# Substitutions in a minibinder against a Halobacteriales DUF7344 protein

The starting design is a 74-residue minibinder that lies along a mostly helical face of a DUF7344 domain-containing protein from Halobacteriales.

Target sequence: MVESNTRSPQDHPADSTRAPGDEVFSVLADRQRRQILRYLHGSDPPEGIESIADAIEDRHDAPPRRELRIALHHKHLPKLDAAGLVEYAAGDSRVVDADGIESVESHLDTAEDLGGF

Starting binder: MRKVTLKFKGETIDLYAESIERRTHKGKDILEIEAVFSSGQPFDPYVYLKNGKPVGSYSDPNYPYDPLEEIIIN

Modelled complex:
Amino acid sequence: MVESNTRSPQDHPADSTRAPGDEVFSVLADRQRRQILRYLHGSDPPEGIESIADAIEDRHDAPPRRELRIALHHKHLPKLDAAGLVEYAAGDSRVVDADGIESVESHLDTAEDLGGF
Amino acid sequence: MRKVTLKFKGETIDLYAESIERRTHKGKDILEIEAVFSSGQPFDPYVYLKNGKPVGSYSDPNYPYDPLEEIIIN
Repeated sequence: MVESNTRSPQDHPADSTRAPGDEVFSVLADRQRRQILRYLHGSDPPEGIESIADAIEDRHDAPPRRELRIALHHKHLPKLDAAGLVEYAAGDSRVVDADGIESVESHLDTAEDLGGF
Repeated sequence: MRKVTLKFKGETIDLYAESIERRTHKGKDILEIEAVFSSGQPFDPYVYLKNGKPVGSYSDPNYPYDPLEEIIIN
């Protein structure tokens, strides 16, 4: 059984799995998550899911609005929260903190290129 | 690909799954689904099972899940 490190409630940091790099690299591999992070980095929480969707929807490779909202709520924002980059209050569909984005700011600066290309 | 429908209270999500794998992860019974929306956009949910029945879905195991009323896999 694999339950050797069960005590690390996502709070920390006992083993610092929040360091930029491996886990964060996986999160940043998605173009839409990078767009979300860029928007949130330039904003002041709280930011509702509809405002985030508005900011992303203007891109010409954006998914249909309904799918975008579903992906934000069930996929992107939870993944960003789990990586420590934002705090997402799912019950209110709002990002309430985004200070963690600072830890990946340099990746956003270079990723103005569209998703690693 | 197999069609997967996730039914939440007030919302139904249709996906086209490239893979569906059942696992035990940290004592939780889950389905790992690799899928796309009809648009082709990727969407890879985890579905948590309790006594063989779906109870919730999220893409991260540490995040509180939305209650899931039903999953249909064709």

Every structure and outcome here is computed, and none has been checked by experiment.

The binder's Phe8 and Ile13, on its first two strands, join its loop residues Phe37 and Phe43 to cover the target around Ile70 and His74. At one end, binder Thr12 and Ser39 hydrogen-bond to target Arg66 and Glu67. At the other, binder Tyr63 rests on target Pro78, Tyr88 and Ala90, and binder Asp66 hydrogen-bonds to target His73. Each candidate is compared with the parent sequence, the best design up to that point.

## p.Phe37Trp

With p.Phe37Trp on the binder, predicted binding is down against the parent sequence. The loop phenylalanine lies against target Glu67 and Ile70, whereas the tryptophan candidate cannot be placed reliably on the target. The larger indole may not fit there. Phe37 stays.

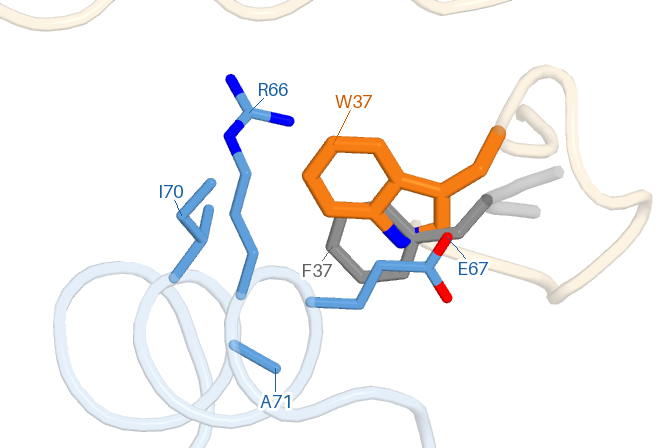
Binder p.Phe37Trp near target Glu67 and Ile70, with the old side chain gray, the new one orange and target residues blue. In every panel, a dashed line is a polar contact in that particular model; only those that persist from model to model count as bonds in the text.

## p.Asp66Tyr

After p.Asp66Tyr, the binder is predicted to bind tighter. The loop aspartate hydrogen-bonds to target His73 and touches His74. Tyrosine keeps both neighbors, bonds to the His73 backbone and reaches Ala90, so its ring plausibly covers surface that aspartate leaves open.

The binder also moves. Its Glu11 gains a hydrogen bond to target His74, while its Tyr58 leaves target Pro78 and its Tyr63 loses the bond to target Tyr88. Tyr66 enters the parent sequence.

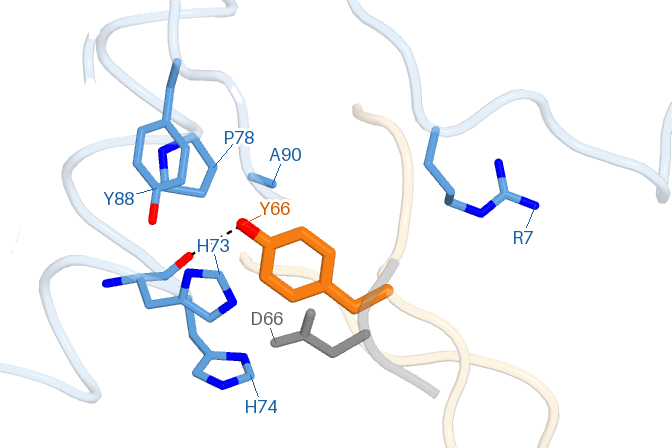
Binder p.Asp66Tyr with target His73, His74 and Ala90.

## p.Phe43Val

The main point about p.Phe43Val is that it greatly weakens the predicted interaction. The loop phenylalanine spans target Ile70 and His74, and with valine no dependable complex emerges. A short, branched side chain probably cannot bridge those residues. Phe43 stays.

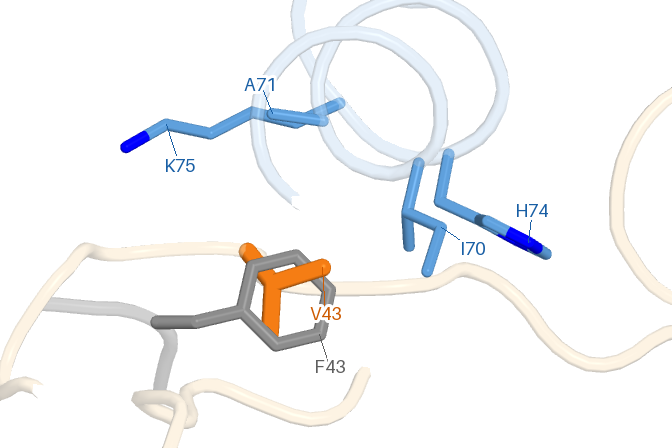
Binder p.Phe43Val with target Ile70, Ala71, His74 and Lys75.

## p.Tyr63Thr

Due to p.Tyr63Thr, the modelled interaction is reinforced. In the current parent, this loop tyrosine hydrogen-bonds to target Glu23 and touches Ala82. Threonine instead rests against target Pro78, and the binder repositions. A smaller side chain may let the loop settle more comfortably, though the contacts alone do not explain the gain. Thr63 is carried forward.

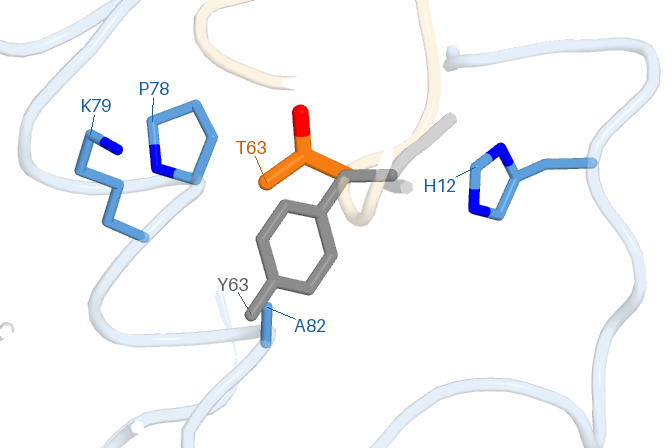
Binder p.Tyr63Thr near target Pro78, Lys79 and Ala82, with the old binder overlaid on the new pose.

## p.Tyr65His

The p.Tyr65His candidate is classed as affinity-neutral in the prediction. The loop tyrosine touches target Gln10, and their backbones share a hydrogen bond. Histidine has no lasting partner and the binder shifts, so the Gln10 contact appears dispensable. The parent sequence keeps Tyr65.

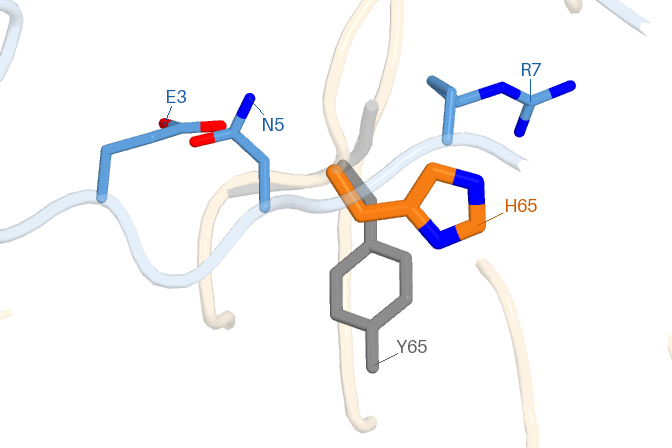
Binder p.Tyr65His near target Glu3, Asn5 and Arg7, with the old binder overlaid on the new pose.

## p.Phe37Trp with Thr63 and Tyr66

In this background, p.Phe37Trp seems to diminish predicted affinity sharply. Tryptophan touches target Glu67 and Ile70 just as phenylalanine does, but the binder moves and its Phe43 comes away from target Ile70 and His74. The extra bulk probably costs a neighbor its contacts. Phe37 is retained.

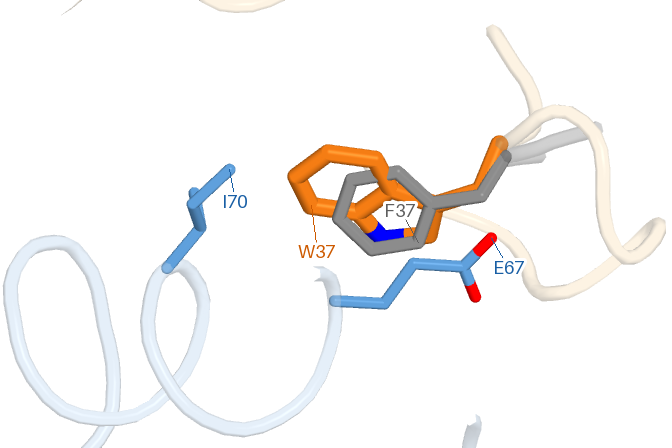
Binder p.Phe37Trp with target Glu67 and Ile70.

## p.Phe8Met

With p.Phe8Met on the binder, computed binding falls below that of the parent. Both side chains reach target His74 from the first strand, although the binder sits differently with methionine. A flat, rigid ring may support the imidazole better than a flexible thioether. Phe8 stays.

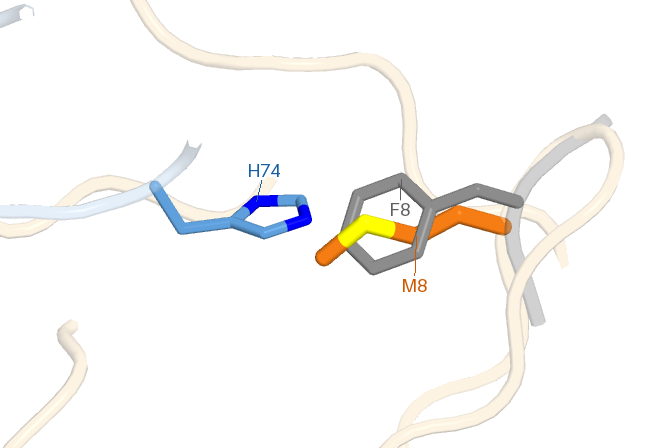
Binder p.Phe8Met with target His74.

## p.Tyr65Ala

After p.Tyr65Ala, the binder is expected to bind more loosely. The contacts with target Gln10 disappear and the binder shifts. Histidine loses the same contacts without penalty, so they do not account for the drop. A ring here may help shape the binder's loop. Tyr65 remains.

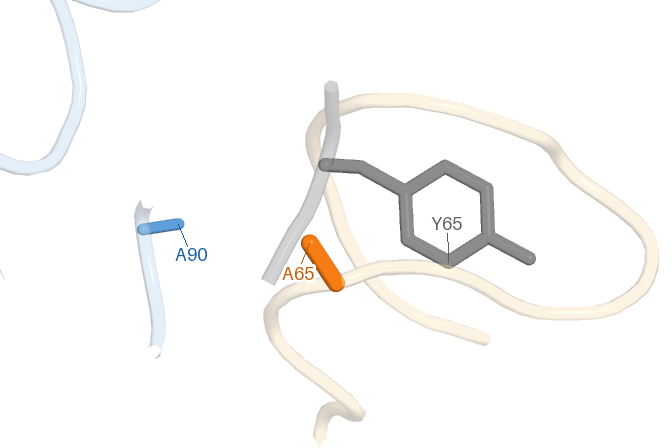
Binder p.Tyr65Ala near target Ala90, with the old binder overlaid on the new pose.

## p.Glu11Leu

What matters about p.Glu11Leu is that it severely weakens the modelled interaction. From the second strand, glutamate forms a salt bridge with target Arg69 and a hydrogen bond with His74. Leucine can make neither, which may be why this candidate finds no convincing placement. Glu11 stays.

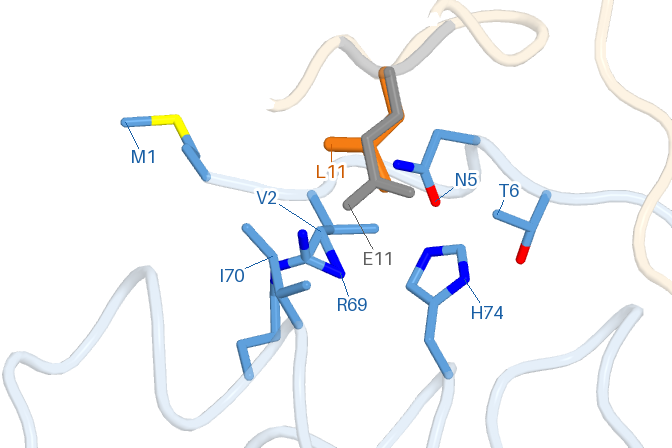
Binder p.Glu11Leu near target Arg69, Ile70 and His74, with the variant overlaid on the earlier design's pose.

## p.Tyr66Lys

Due to p.Tyr66Lys, the predicted interaction is badly undermined. Tyrosine touches target Pro9, His73, His74 and Ala90 and bonds to the His73 backbone. Lysine holds only a contact with His73, and the binder moves. A narrow, charged chain seems a poor replacement for the broad phenol. Tyr66 stays.

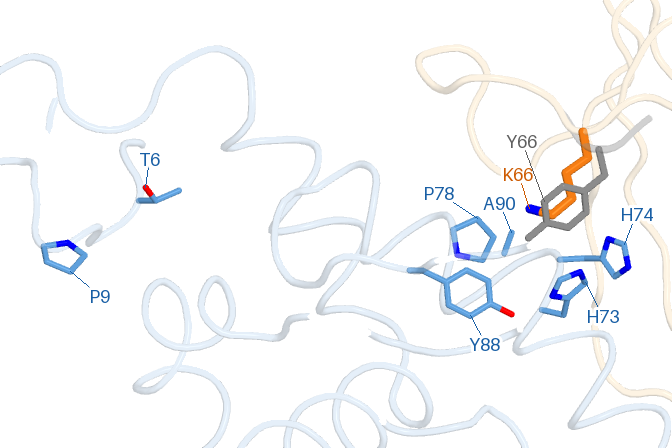
Binder p.Tyr66Lys with target Pro9, His73, His74 and Ala90.

## p.Tyr66Trp

The prediction classes p.Tyr66Trp as affinity-reducing. Tryptophan keeps target His73, His74 and Ala90 and exchanges Pro9 for Pro78, while binder Phe43 picks up target Lys75. The hydrogen bond to the His73 backbone is gone, however. Since the loss is milder than with lysine, a ring probably supplies part of tyrosine's value and the hydroxyl more. Tyr66 is kept.

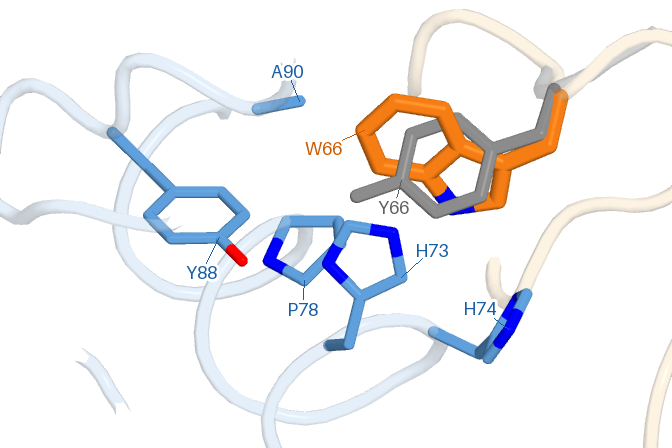
Binder p.Tyr66Trp with target His73, His74, Pro78 and Ala90, with the old binder overlaid on the new pose.

## p.Gln41Tyr

The p.Gln41Tyr substitution seems to enhance predicted affinity. The loop glutamine touches only target Pro63. Tyrosine preserves that contact, lies against target Gln32 and hydrogen-bonds to Gln32 and His76, and binder Phe43 gains target Lys75. A long, rigid side chain with a polar tip appears well suited to reaching these partners. Tyr41 joins the parent sequence.

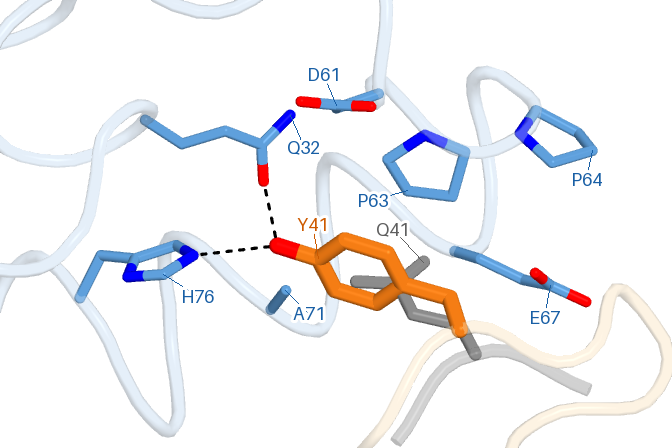
Binder p.Gln41Tyr with target Gln32, Pro63 and His76.

## p.Lys26Gly

With p.Lys26Gly on the binder, predicted binding is about level with the parent. Neither residue at this loop position has a persistent contact with the target. Binder Phe43 loses target Lys75 at no evident cost, suggesting that this contact is minor. Lys26 stays.

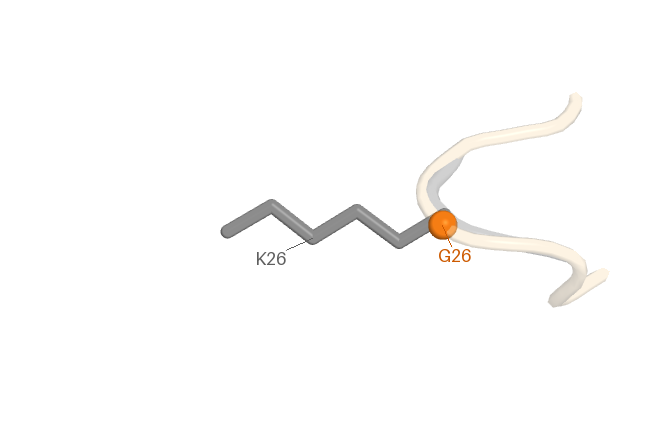
Binder p.Lys26Gly, with the old binder overlaid on the new pose and no target residue close enough to draw.

## p.Ile13Tyr

After p.Ile13Tyr, the binder is predicted to bind much more loosely. Isoleucine on the second strand touches target Ile70 and His74, while tyrosine lies against Arg66 and Ile70 and the binder is displaced. Binder Glu11 and Tyr66 both lose target His74, and Tyr66 also loses its bond to the His73 backbone.

New contacts appear, including a salt bridge from binder Glu11 to target Arg66, but they do not compensate. The ring is probably too large for this position. Ile13 stays.

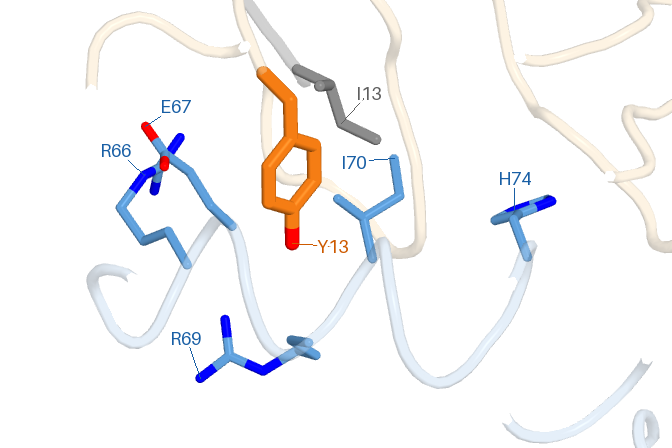
Binder p.Ile13Tyr with target Arg66, Ile70 and His74.

## p.Glu11Arg

The effect of p.Glu11Arg is to weaken the computed interaction. Arginine still hydrogen-bonds to target His74, but the salt bridge to Arg69 is lost. The binder shifts, bringing its Tyr41 against target Ala71. Arginine costs less than leucine, which suggests that hydrogen bonding helps here and a negative charge helps further. Glu11 remains.

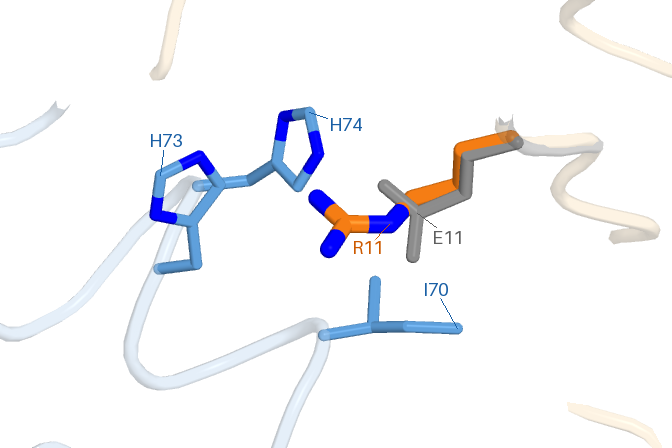
Binder p.Glu11Arg with target Ile70, His73 and His74, with the old binder overlaid on the new pose.

## p.Tyr66Asp

Due to p.Tyr66Asp, a return to the starting residue, the modelled interaction is strongly undermined. Aspartate hydrogen-bonds to target His73 and His74 but gives up the ring's contacts with them and with Ala90. As the binder moves, its Glu11 and Ile13 lose target His74 and its Ser38 loses target Glu67, although its Tyr41 and Phe43 gain target Ala71. Hydrogen bonds alone apparently cannot replace the ring. Tyr66 stays.

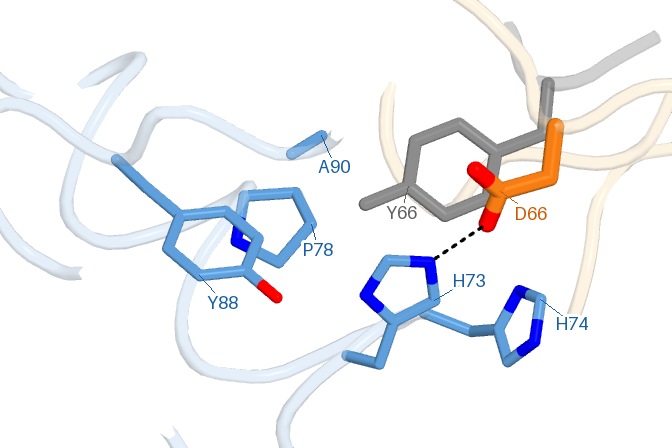
Binder p.Tyr66Asp with target His73, His74 and Ala90.

## p.Ile13Pro

The p.Ile13Pro candidate is predicted to be affinity-reducing. Proline keeps target Ile70 but, like tyrosine, misses His74. It also lacks a backbone amide hydrogen, which could disturb the strand. Added contacts from binder Tyr41 to target Glu67 and Ala71, and from binder Tyr66 to target Pro78, do not make up the difference. Ile13 is retained.

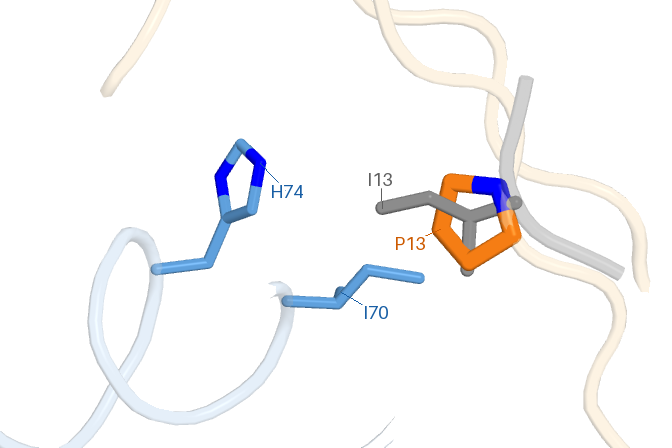
Binder p.Ile13Pro with target Ile70 and His74.

## p.Phe37Tyr

The p.Phe37Tyr substitution seems to diminish predicted affinity greatly. Only a hydroxyl is added to the ring that lies against target Glu67 and Ile70, yet the complex can no longer be modelled with confidence. Together with tryptophan, this suggests little room for anything larger or more polar than phenylalanine. Phe37 stays.

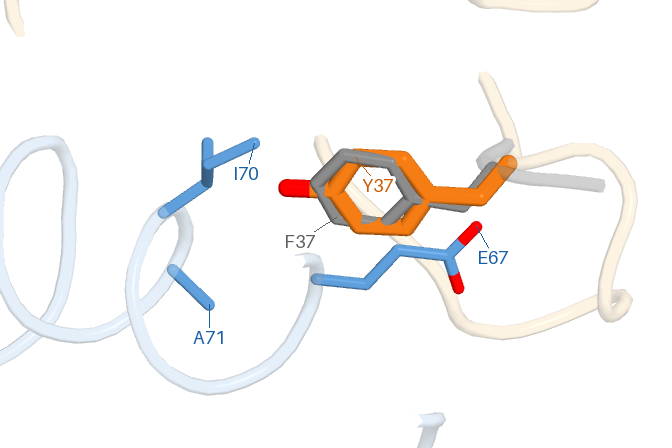
Binder p.Phe37Tyr with target Glu67, Ile70 and Ala71.

## p.Pro45Arg/p.Asn62Ala

With p.Pro45Arg/p.Asn62Ala on the binder, predicted binding is up against the parent. Neither original residue consistently touches the target. Arg45, on the fourth strand, lies against target His74 and hydrogen-bonds to its backbone, while Ala62, in a loop, only grazes target Glu23 and Ala82. Binder Phe43 also gains target Ala71, and binder Ser59 bonds to the His74 backbone.

Arginine's length and hydrogen-bond donors suit an accessible backbone carbonyl, but neither substitution is tested alone, so the gain belongs to the pair. Both are carried forward.

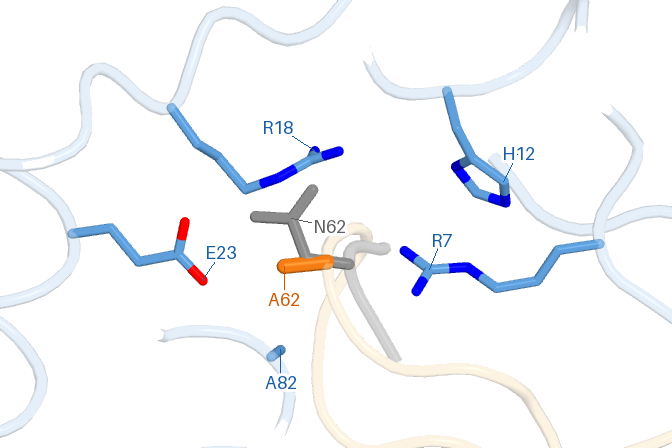
Binder p.Asn62Ala near target Glu23 and Ala82.

## The resulting design

The best design overall carries p.Gln41Tyr/p.Pro45Arg/p.Asn62Ala/p.Tyr63Thr/p.Asp66Tyr. It is predicted to bind far better than the starting design, and its interface is modelled with confidence.

Final binder: MRKVTLKFKGETIDLYAESIERRTHKGKDILEIEAVFSSGYPFDRYVYLKNGKPVGSYSDPATPYYPLEEIIIN

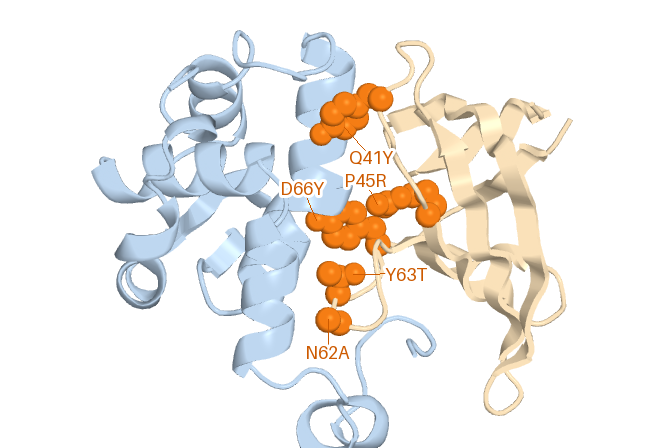
The whole final complex, with the target pale blue, the binder pale orange and side chains that differ from the start as orange spheres.

## What this target wants from a binder

The predictions favor close coverage of target Ile70, His73 and His74 by side chains of the right size. On the binder, that means phenylalanine at 8, 37 and 43, isoleucine at 13, and at 66 a tyrosine, which offers both a ring and a bond to the His73 backbone.

Around this center, they favor polar groups with specific partners. Binder Glu11 bonds to target His74 and in some models pairs with Arg69, binder Tyr41 reaches target Gln32 and His76, and binder Ser38 and Ser39 bond to target Glu67. Threonine is preferred to tyrosine at binder position 63, and Arg45 and Ala62 are supported as a pair. Binder position 65 accepts tyrosine or histidine but does worse with alanine, and position 26 tolerates glycine.

The predictions argue against larger rings at binder positions 13, 37 and 66, proline at 13, methionine at 8, valine at 43, leucine or arginine at 11, and lysine or aspartate at 66. New contacts elsewhere do not rescue the candidates that loosen the modelled hold on target His73 and His74.